# Substitutions in an antibody Fv against the E9imm peptide

The target is the E9imm peptide from Alphaproteobacteria.

Target sequence: MAVEKNKELAISLINELRSGCCPDERQEEIASILDKLLPDSNYWDYLIDHVPELSAEEVVERAFDSKPIIL

Starting Fv, numbered sequentially along each chain: VH: EVQLVESGGGVVQPGGSLRLSCVASGFTFSSYSFNWVRQAPGKGLEWVAFVNYDGSRQYYAESVRGRFTISRDDSKNTVFLQMDSLRPEDTAIYYCAKEAPSEGGGSYRSRFDHWGQGTLVTVSS VL: QSALTQPASVSGSPGQSITISCTGTSSKIARLDYVSWYRQHPGEAPKAIIFDVSKRPSGISNRFSGSKFGNTASLTISGLQAEDEADYYCAAPGLLYTALFGGGTKVTVL

Co-folded model of the target and the binder:
């Protein structure tokens, strides 16, 4: 389904960002894509503002659970 | 009293290496993330590198990525910056900065609540 | 160019209020909701004066205040004193655990 495909892509992109290896231009590109994929505009807080660090999967699940997709 | 004391700066030729140390005291070291921030002579502040509280994540400014390595040794309350392939543009005072946690106990939000005195790195040719 | 733009200098007389701006000028994500401000006297390390737009760390005078409107953050120093003469930097988180600094503002007390 499109939602599961979007979740898989978002998880992959978050893992790429967390690698620490991305050039700045690629980081911007990933952020732009994630903004379109994830319904919760506050997903960045789940990503960076949690101790212990949430897995990429947990970040994505929270982003979909807290702001359901509006049809 | 929170203290951060940098050391290991000096004069080095281009292509050389230095290892900076930042010894911390006055707080529970293992609870906090740390950053290196540098300042070239007569210039502004430039963020260089980050290591999170458990050491699992390291991040670098693009200008140093692949040449610098941040690390921490919690048994010695020390943050390190290994600097390889040094260039004249790396000439700066290097500050160690402690990150304040968010109110939720979360990760870093660019809140540098304590800074060391800095250590001077000069790369001359 | 810095991702955050500050004026190069601002001046005021003792007792006046001054304001320093910090504007996002890059396509990179600069989270000004978390902007912080640092003061640096000559020859000294920076010292934090504002976190999270408007919050003062312990020990910082209430003469320092911060605000944000749109993509511009502001630091206001009221009751200007000679000791306020310094360089001032804004900072904000970029992407993930990265940080962005403004170019700095020299404050002169006339």
């Amino acid at each position: 389904m499109a939602v599961e495909k979007n979740k898989e892509l978002a998880i992959s992109l978050i893992n790429e960002l967390r690698s620490g290896c991305c050039p700045d231009e690629r980081q911007e590109e990933i952020a732009s894509i994630l903004d379109k994929l994830l319904p919760d505009s506050n997903y960045w807080d789940y990503l960076i503002d949690h101790v212990p660090e949430l897995s990429a999967e947990e970040v994505v699940e929270r982003a979909f659970d807290s702001k359901p997709i509006i049809l | 009293e929170v203290q951060l004391v940098e050391s290991g700066g000096g004069v080095v030729q281009p292509g050389g290496s230095l290892r900076l140390s930042c010894v911390a005291s006055g707080f529970t070291f293992s609870s906090y993330s740390f950053n290196w921030v540098r300042q070239a002579p007569g210039k502004g502040l430039e963020w260089v590198a980050f290591v999170n509280y458990d050491g699992s994540r390291q991040y670098y400014a693009e200008s140093v990525r692949g040449r610098f390595t941040i690390s921490r040794d919690d048994s010695k309350n020390t943050v390190f910056l290994q600097m390889d392939s040094l260039r004249p543009e790396d000439t700066a005072i290097y500050y160690c900065a402690k990150e304040a946690p968010s109110e939720g106990g979360g990760s870093y939000r660019s809140r540098f609540d304590h800074w060391g005195q800095g250590t001077l790195v000069t790369v001359s040719s | 160019q810095s991702a955050l733009t500050q004026p190069a200098s601002v001046s005021g007389s003792p007792g006046q209020s001054i304001t320093i701006s910090c504007t996002g000028t890059s396509s990179k994500i600069a989270r000004l909701d978390y902007v912080s401000w640092y003061r640096q006297h000559p020859g000294e390390a920076p010292k934090a004066i504002i976190f999270d737009v408007s919050k003062r760390p312990s020990g910082i005078s209430n003469r320092f205040s911060g605000s944000k409107f749109g993509n511009t953050a502001s630091l206001t120093i009221s009751g200007l004193q000679a000791e306020d003469e310094a360089d001032y930097y804004c900072a904000a988180p970029g992407l993930l655990y990265t940080a962005l600094f403004g170019g700095g503002t020299k404050v002169t007390v006339l």

All structures and binding effects here are computed predictions, not experimental measurements.

## Heavy-chain R57Q

With the starting Fv as the template, what does heavy-chain R57Q in CDR-H2 do?

Result: The variant is predicted to bind far worse. The arginine forms a salt bridge with target E53, lies against target R18 and hydrogen-bonds to its backbone. Glutamine is shorter and uncharged, which may explain the drop, but the variant cannot be placed reliably on the target.

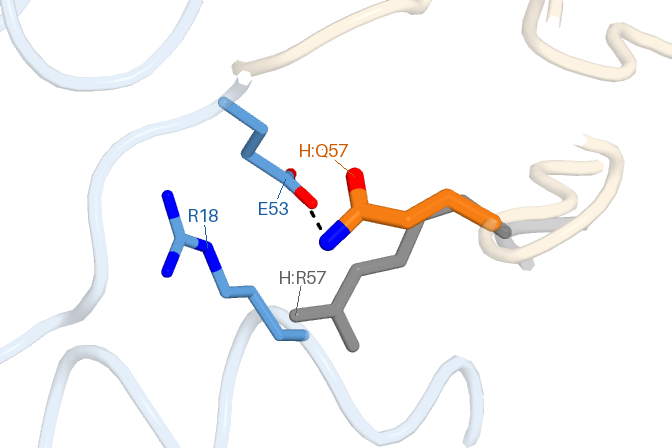
Heavy-chain R57Q, with the old side chain in gray, the new one in orange, and target R18 and E53 in blue. Each close-up shows one of several predicted models, with close polar atoms joined by dashes; the text follows the consensus of the predictions, so the two can differ.

## Heavy-chain R57D and light-chain K28R

How does heavy-chain R57D fare alongside light-chain K28R in CDR-L1?

Result: Computed binding goes down sharply. The lysine pairs with target D24, and arginine preserves that charge, whereas aspartate at heavy-chain 57 could repel target E53. The variant's pose is uncertain, and neither substitution is tested alone.

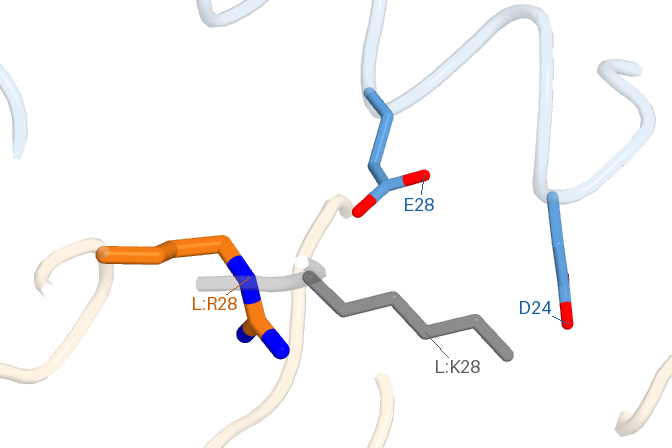
Light-chain K28R near target D24 and E28, with the variant overlaid on the template's pose.

## Heavy-chain Y53M and light-chain Y34N

What follows from replacing two tyrosines, through heavy-chain Y53M in CDR-H2 and light-chain Y34N in CDR-L1?

Result: The modelled interface deteriorates. Methionine still touches target V51, but the shorter asparagine loses the hydrogen bond to target D45. Hydrogen bonds elsewhere to target D49 and E53 also disappear. Either substitution could contribute.

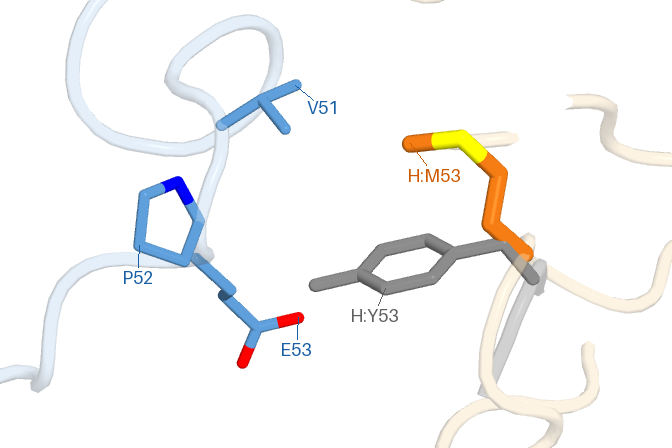
Heavy-chain Y53M beside target V51, P52 and E53.

## Light-chain L95I

Does moving a side-chain branch matter, as in light-chain L95I in CDR-L3?

Result: Computed binding goes up, and this variant becomes the template. Both isomers touch target Q27 and E28, but isoleucine trades contact with target W44 for target L17. Branching nearer the backbone may fit this helical surface better.

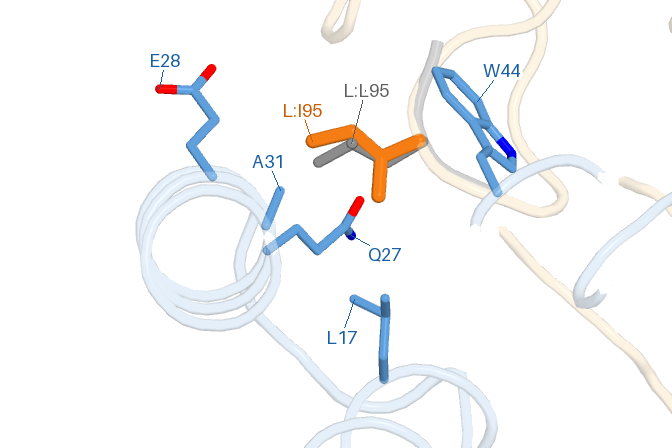
Light-chain L95I among target L17, Q27, E28, A31 and W44.

## Light-chain T98D

What happens when light-chain T98D adds a negative charge to CDR-L3?

Result: The modelled interface improves, and the substitution joins the template. Both residues only graze target Q27, so the benefit may be indirect. Heavy-chain R109 gains contact with target W44 and a salt bridge to target D45, while light-chain K28 regains its starting salt bridge to target D24.

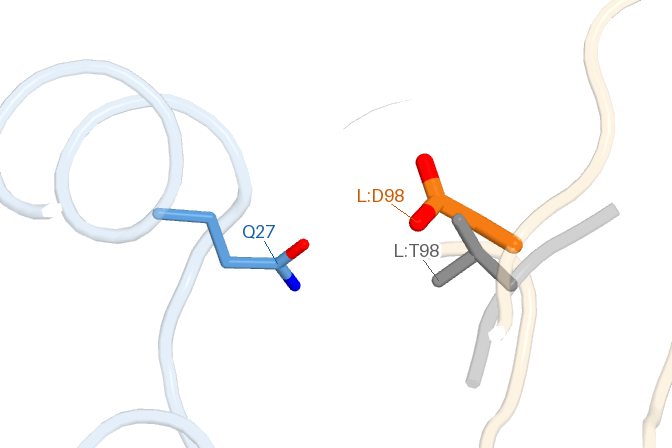
Light-chain T98D next to target Q27.

## Heavy-chain Y59T

How does binding respond to heavy-chain Y59T in CDR-H2?

Result: This variant is predicted to bind worse. Tyrosine hydrogen-bonds to the backbone of target L17 and rests against target G20 and Q27. Threonine, probably too short, makes no lasting contact, and light-chain L96 and Y97 also lose touch with target I48.

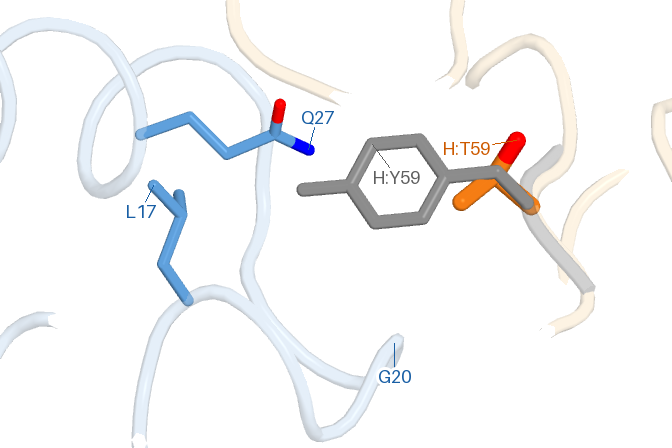
Heavy-chain Y59T with target L17, G20 and Q27.

## Heavy-chain R57Y

What is the effect of the aromatic substitution heavy-chain R57Y?

Result: Computed binding goes down steeply. Tyrosine preserves both the packing and the backbone hydrogen bond at target R18, but the salt bridge to target E53 is gone. Together with the glutamine variant, this suggests that the positive charge matters.

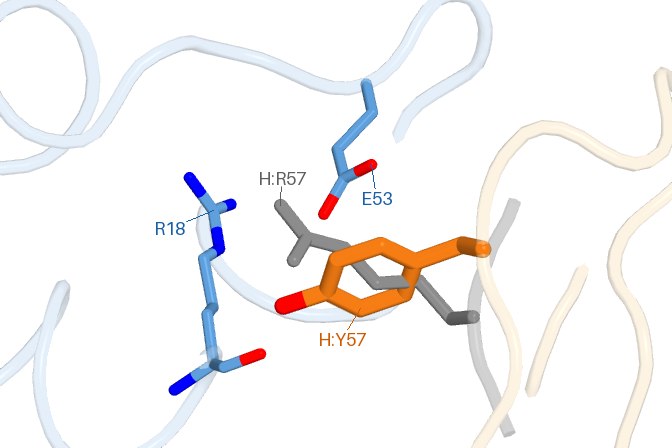
Heavy-chain R57Y beside target R18 and E53.

## Heavy-chain Y59T and light-chain R31I

What if heavy-chain Y59T is paired with light-chain R31I in CDR-L1?

Result: The modelled interface deteriorates severely. The pair removes the tyrosine that reaches target L17 and an arginine that lies against target W44. No dependable pose emerges, so the new contacts are unknown.

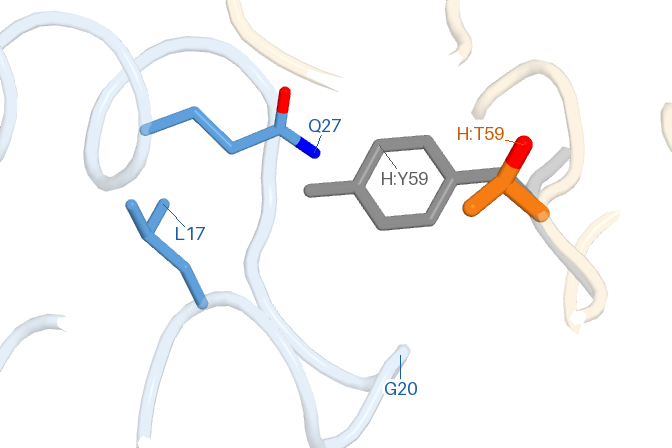
Heavy-chain Y59T from the paired variant, with target L17, G20 and Q27.

## Light-chain R31I

What does light-chain R31I do alone?

Result: It is predicted to bind far worse, so this substitution suffices for a large loss. Isoleucine may lack the reach that lets arginine lie along target W44, though the pose is too uncertain to tell.

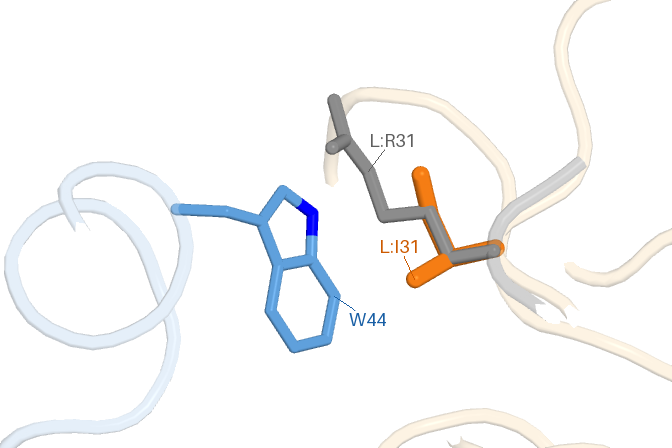
Light-chain R31I near target W44.

## Heavy-chain Y59L

How does leucine compare with tyrosine in heavy-chain Y59L?

Result: Computed binding goes down. Leucine retains contact with target G20 but loses target Q27 and the hydrogen bond to the backbone of target L17. As with threonine, the position appears to need tyrosine's length and hydroxyl.

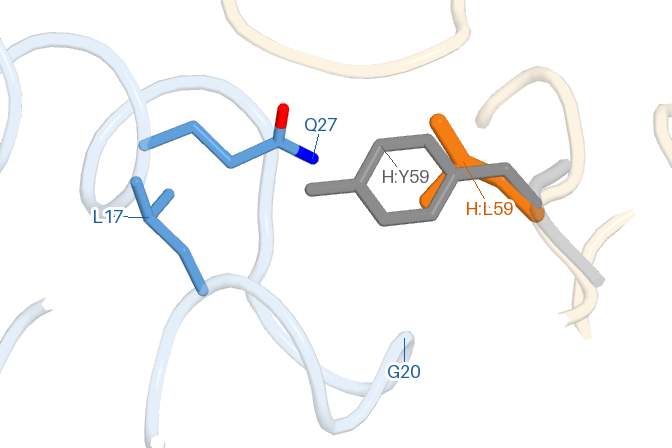
Heavy-chain Y59L with target L17, G20 and Q27.

## Light-chain R31F

What comes of introducing a ring through light-chain R31F?

Result: The modelled interface deteriorates greatly. Phenylalanine still meets target W44, but light-chain I95 loses target L17 and light-chain L96 loses target R18. Both hydrophobic replacements fare poorly, so arginine's charge or flexibility may matter on this acidic surface.

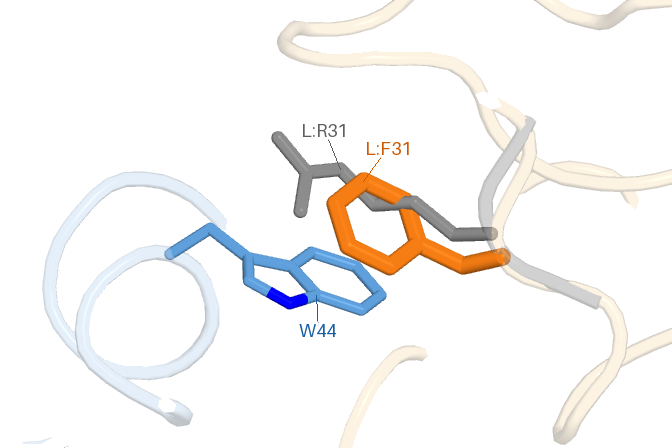
Light-chain R31F beside target W44.

## Heavy-chain S102R

Does adding a positive charge to CDR-H3 with heavy-chain S102R make a difference?

Result: Computed binding stays about the same, and the template keeps serine. A hydrogen bond to target D49 gives way to packing against target V51, with no new salt bridge. The loss and gain may roughly cancel.

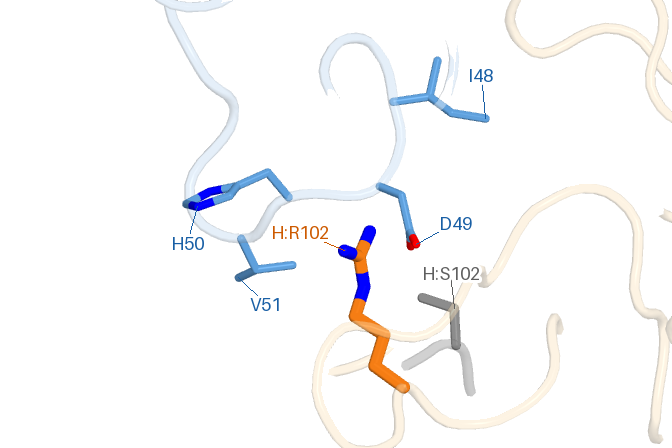
Heavy-chain S102R with target I48, D49, H50 and V51.

## Light-chain Y97F

What happens when light-chain Y97F removes a hydroxyl from CDR-L3?

Result: The variant is predicted to bind worse. Both rings contact target I48, so the local packing does not explain it. The cost may lie elsewhere: heavy-chain Y59 loses its hydrogen bond to target L17, heavy-chain R109 leaves target W44, and light-chain L96 leaves target R18.

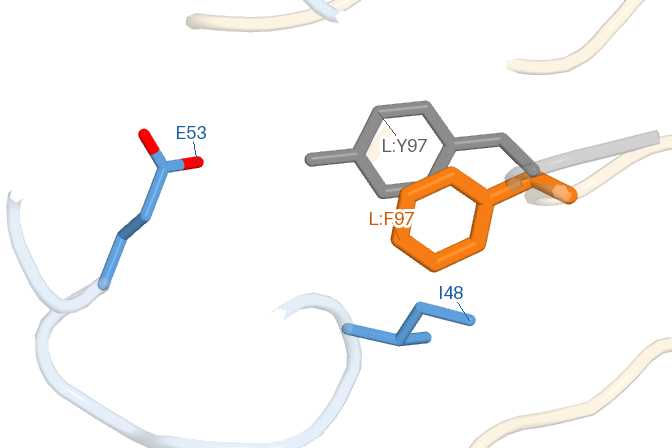
Light-chain Y97F near target I48 and E53.

## Light-chain L96R

How does the neighboring substitution, light-chain L96R, affect binding?

Result: Computed binding goes far down. Leucine nestles among target L17, R18, L47 and I48. Arginine would bring a charge into this largely hydrophobic patch, close to another arginine. That is a plausible cause, although the variant has no trustworthy pose.

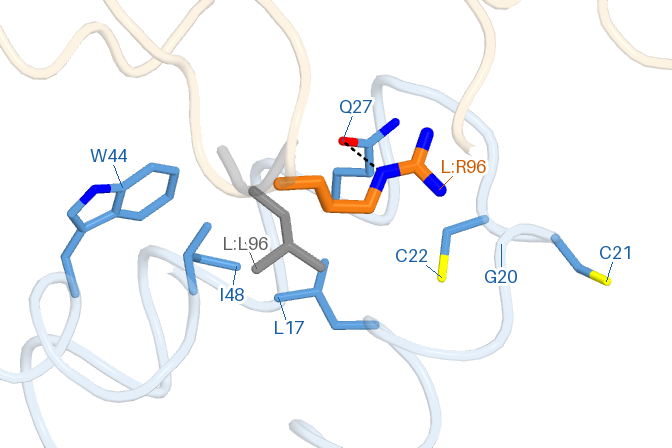
Light-chain L96R with target residues including L17, Q27, W44 and I48.

## Light-chain I29V and I95V

What does trimming two isoleucines do, with light-chain I29V in CDR-L1 and I95V in CDR-L3?

Result: The variant is predicted to bind better, and both valines enter the template. Light-chain V29 keeps its packing and backbone hydrogen bond with target E28. Light-chain V95, like the isoleucine in the preceding template, touches target L17, Q27, E28 and A31 and makes a backbone hydrogen bond to target W44. These unchanged contacts do not explain the gain, and neither substitution can be credited alone.

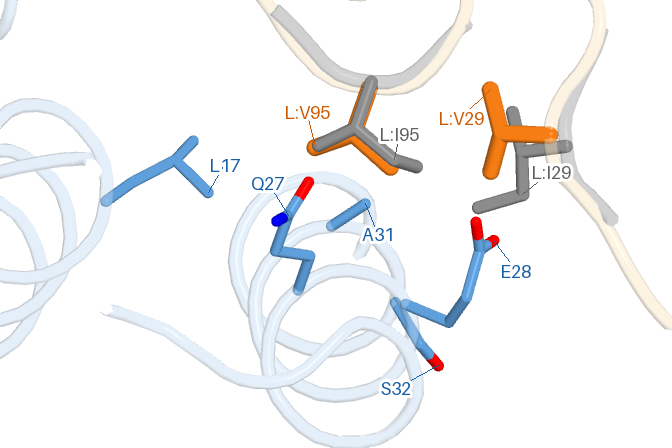
Light-chain I95V and I29V with target L17, Q27, E28, A31 and S32.

## Light-chain V95L

What happens when light-chain V95L restores the starting residue?

Result: The modelled interface deteriorates sharply. Leucine again contacts target W44 instead of target L17. Light-chain K28 switches its salt bridge from target D24 to D35, and hydrogen bonds to target E28 and D49 are lost. This supports a preference for branching near the backbone, which valine and isoleucine share.

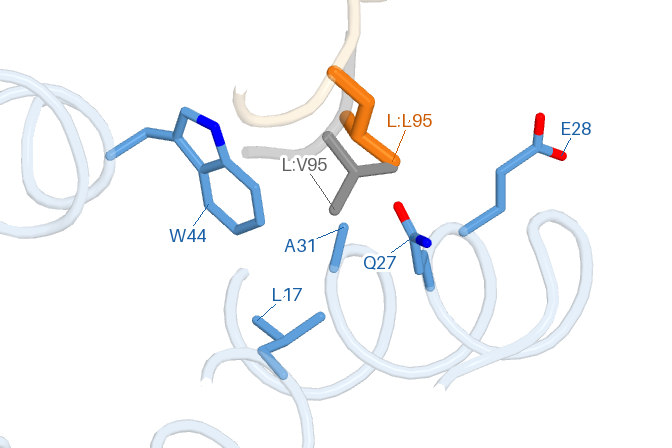
Light-chain V95L among target L17, Q27, E28, A31 and W44.

## Light-chain K28G

What is the effect of removing a side chain with light-chain K28G?

Result: Computed binding goes down. Glycine cannot form lysine's salt bridge to target D24, and neighboring light-chain V29 loses its backbone hydrogen bond to target E28, perhaps because the loop becomes more flexible.

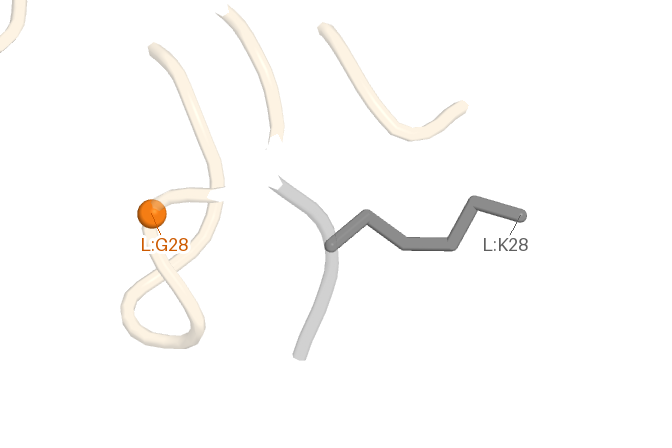
Light-chain K28G, with the template overlaid on the variant's pose and no target residue close enough to draw.

## Heavy-chain Y53R and R57N

What if heavy-chain Y53R and R57N together move the positive charge along CDR-H2?

Result: This variant is predicted to bind far worse. The new arginine touches target V51 but lacks tyrosine's hydrogen bond to the backbone of target E53. Asparagine offers target E53 a hydrogen bond in place of the salt bridge. The loss fits the other heavy-chain 57 variants, though both substitutions may contribute.

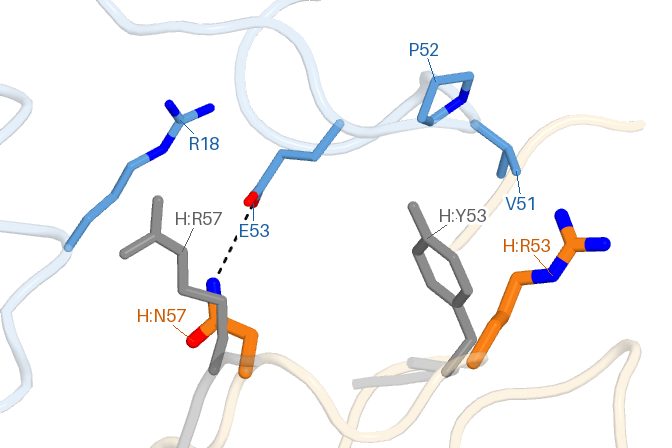
Heavy-chain Y53R and R57N with target R18, V51, P52 and E53.

## The final design and what the predictions favor

The best design carries light-chain I29V, L95V (by way of isoleucine) and T98D, and is predicted to bind far better than the starting Fv.

Final sequence: VH: EVQLVESGGGVVQPGGSLRLSCVASGFTFSSYSFNWVRQAPGKGLEWVAFVNYDGSRQYYAESVRGRFTISRDDSKNTVFLQMDSLRPEDTAIYYCAKEAPSEGGGSYRSRFDHWGQGTLVTVSS VL: QSALTQPASVSGSPGQSITISCTGTSSKVARLDYVSWYRQHPGEAPKAIIFDVSKRPSGISNRFSGSKFGNTASLTISGLQAEDEADYYCAAPGVLYDALFGGGTKVTVL

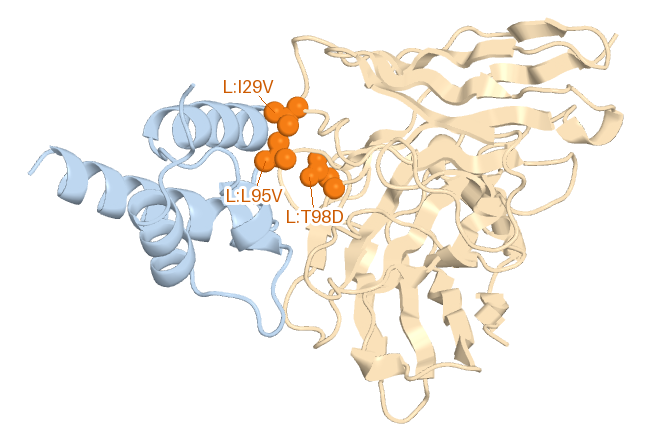
The final complex, with the target in pale blue, the binder in pale orange and side chains that differ from the start as orange spheres.

The predictions favor positive side chains facing the target's acids. Heavy-chain R57 pairs with target E53, and every variant replacing it loses much computed binding. Light-chain K28 pairs with target D24. Heavy-chain R65 and R109, though never varied, add salt bridges to target D24 and to target D45 and D49, respectively.

In CDR-L3, the models favor a compact β-branched residue at light-chain 95 against target L17, leucine at light-chain 96 in the hydrophobic patch, and aspartate over threonine at light-chain 98. They also favor tyrosine at heavy-chain 59, reaching the target backbone, and at light-chain 97, against target I48. Heavy-chain Y53 and light-chain Y34 look worth keeping, though neither is tested alone.

The changes to avoid, on these predictions, are removing the charge at heavy-chain 57 or light-chain 28, making light-chain 31 hydrophobic, returning leucine to light-chain 95, placing arginine at light-chain 96, and replacing the interface tyrosines with smaller residues.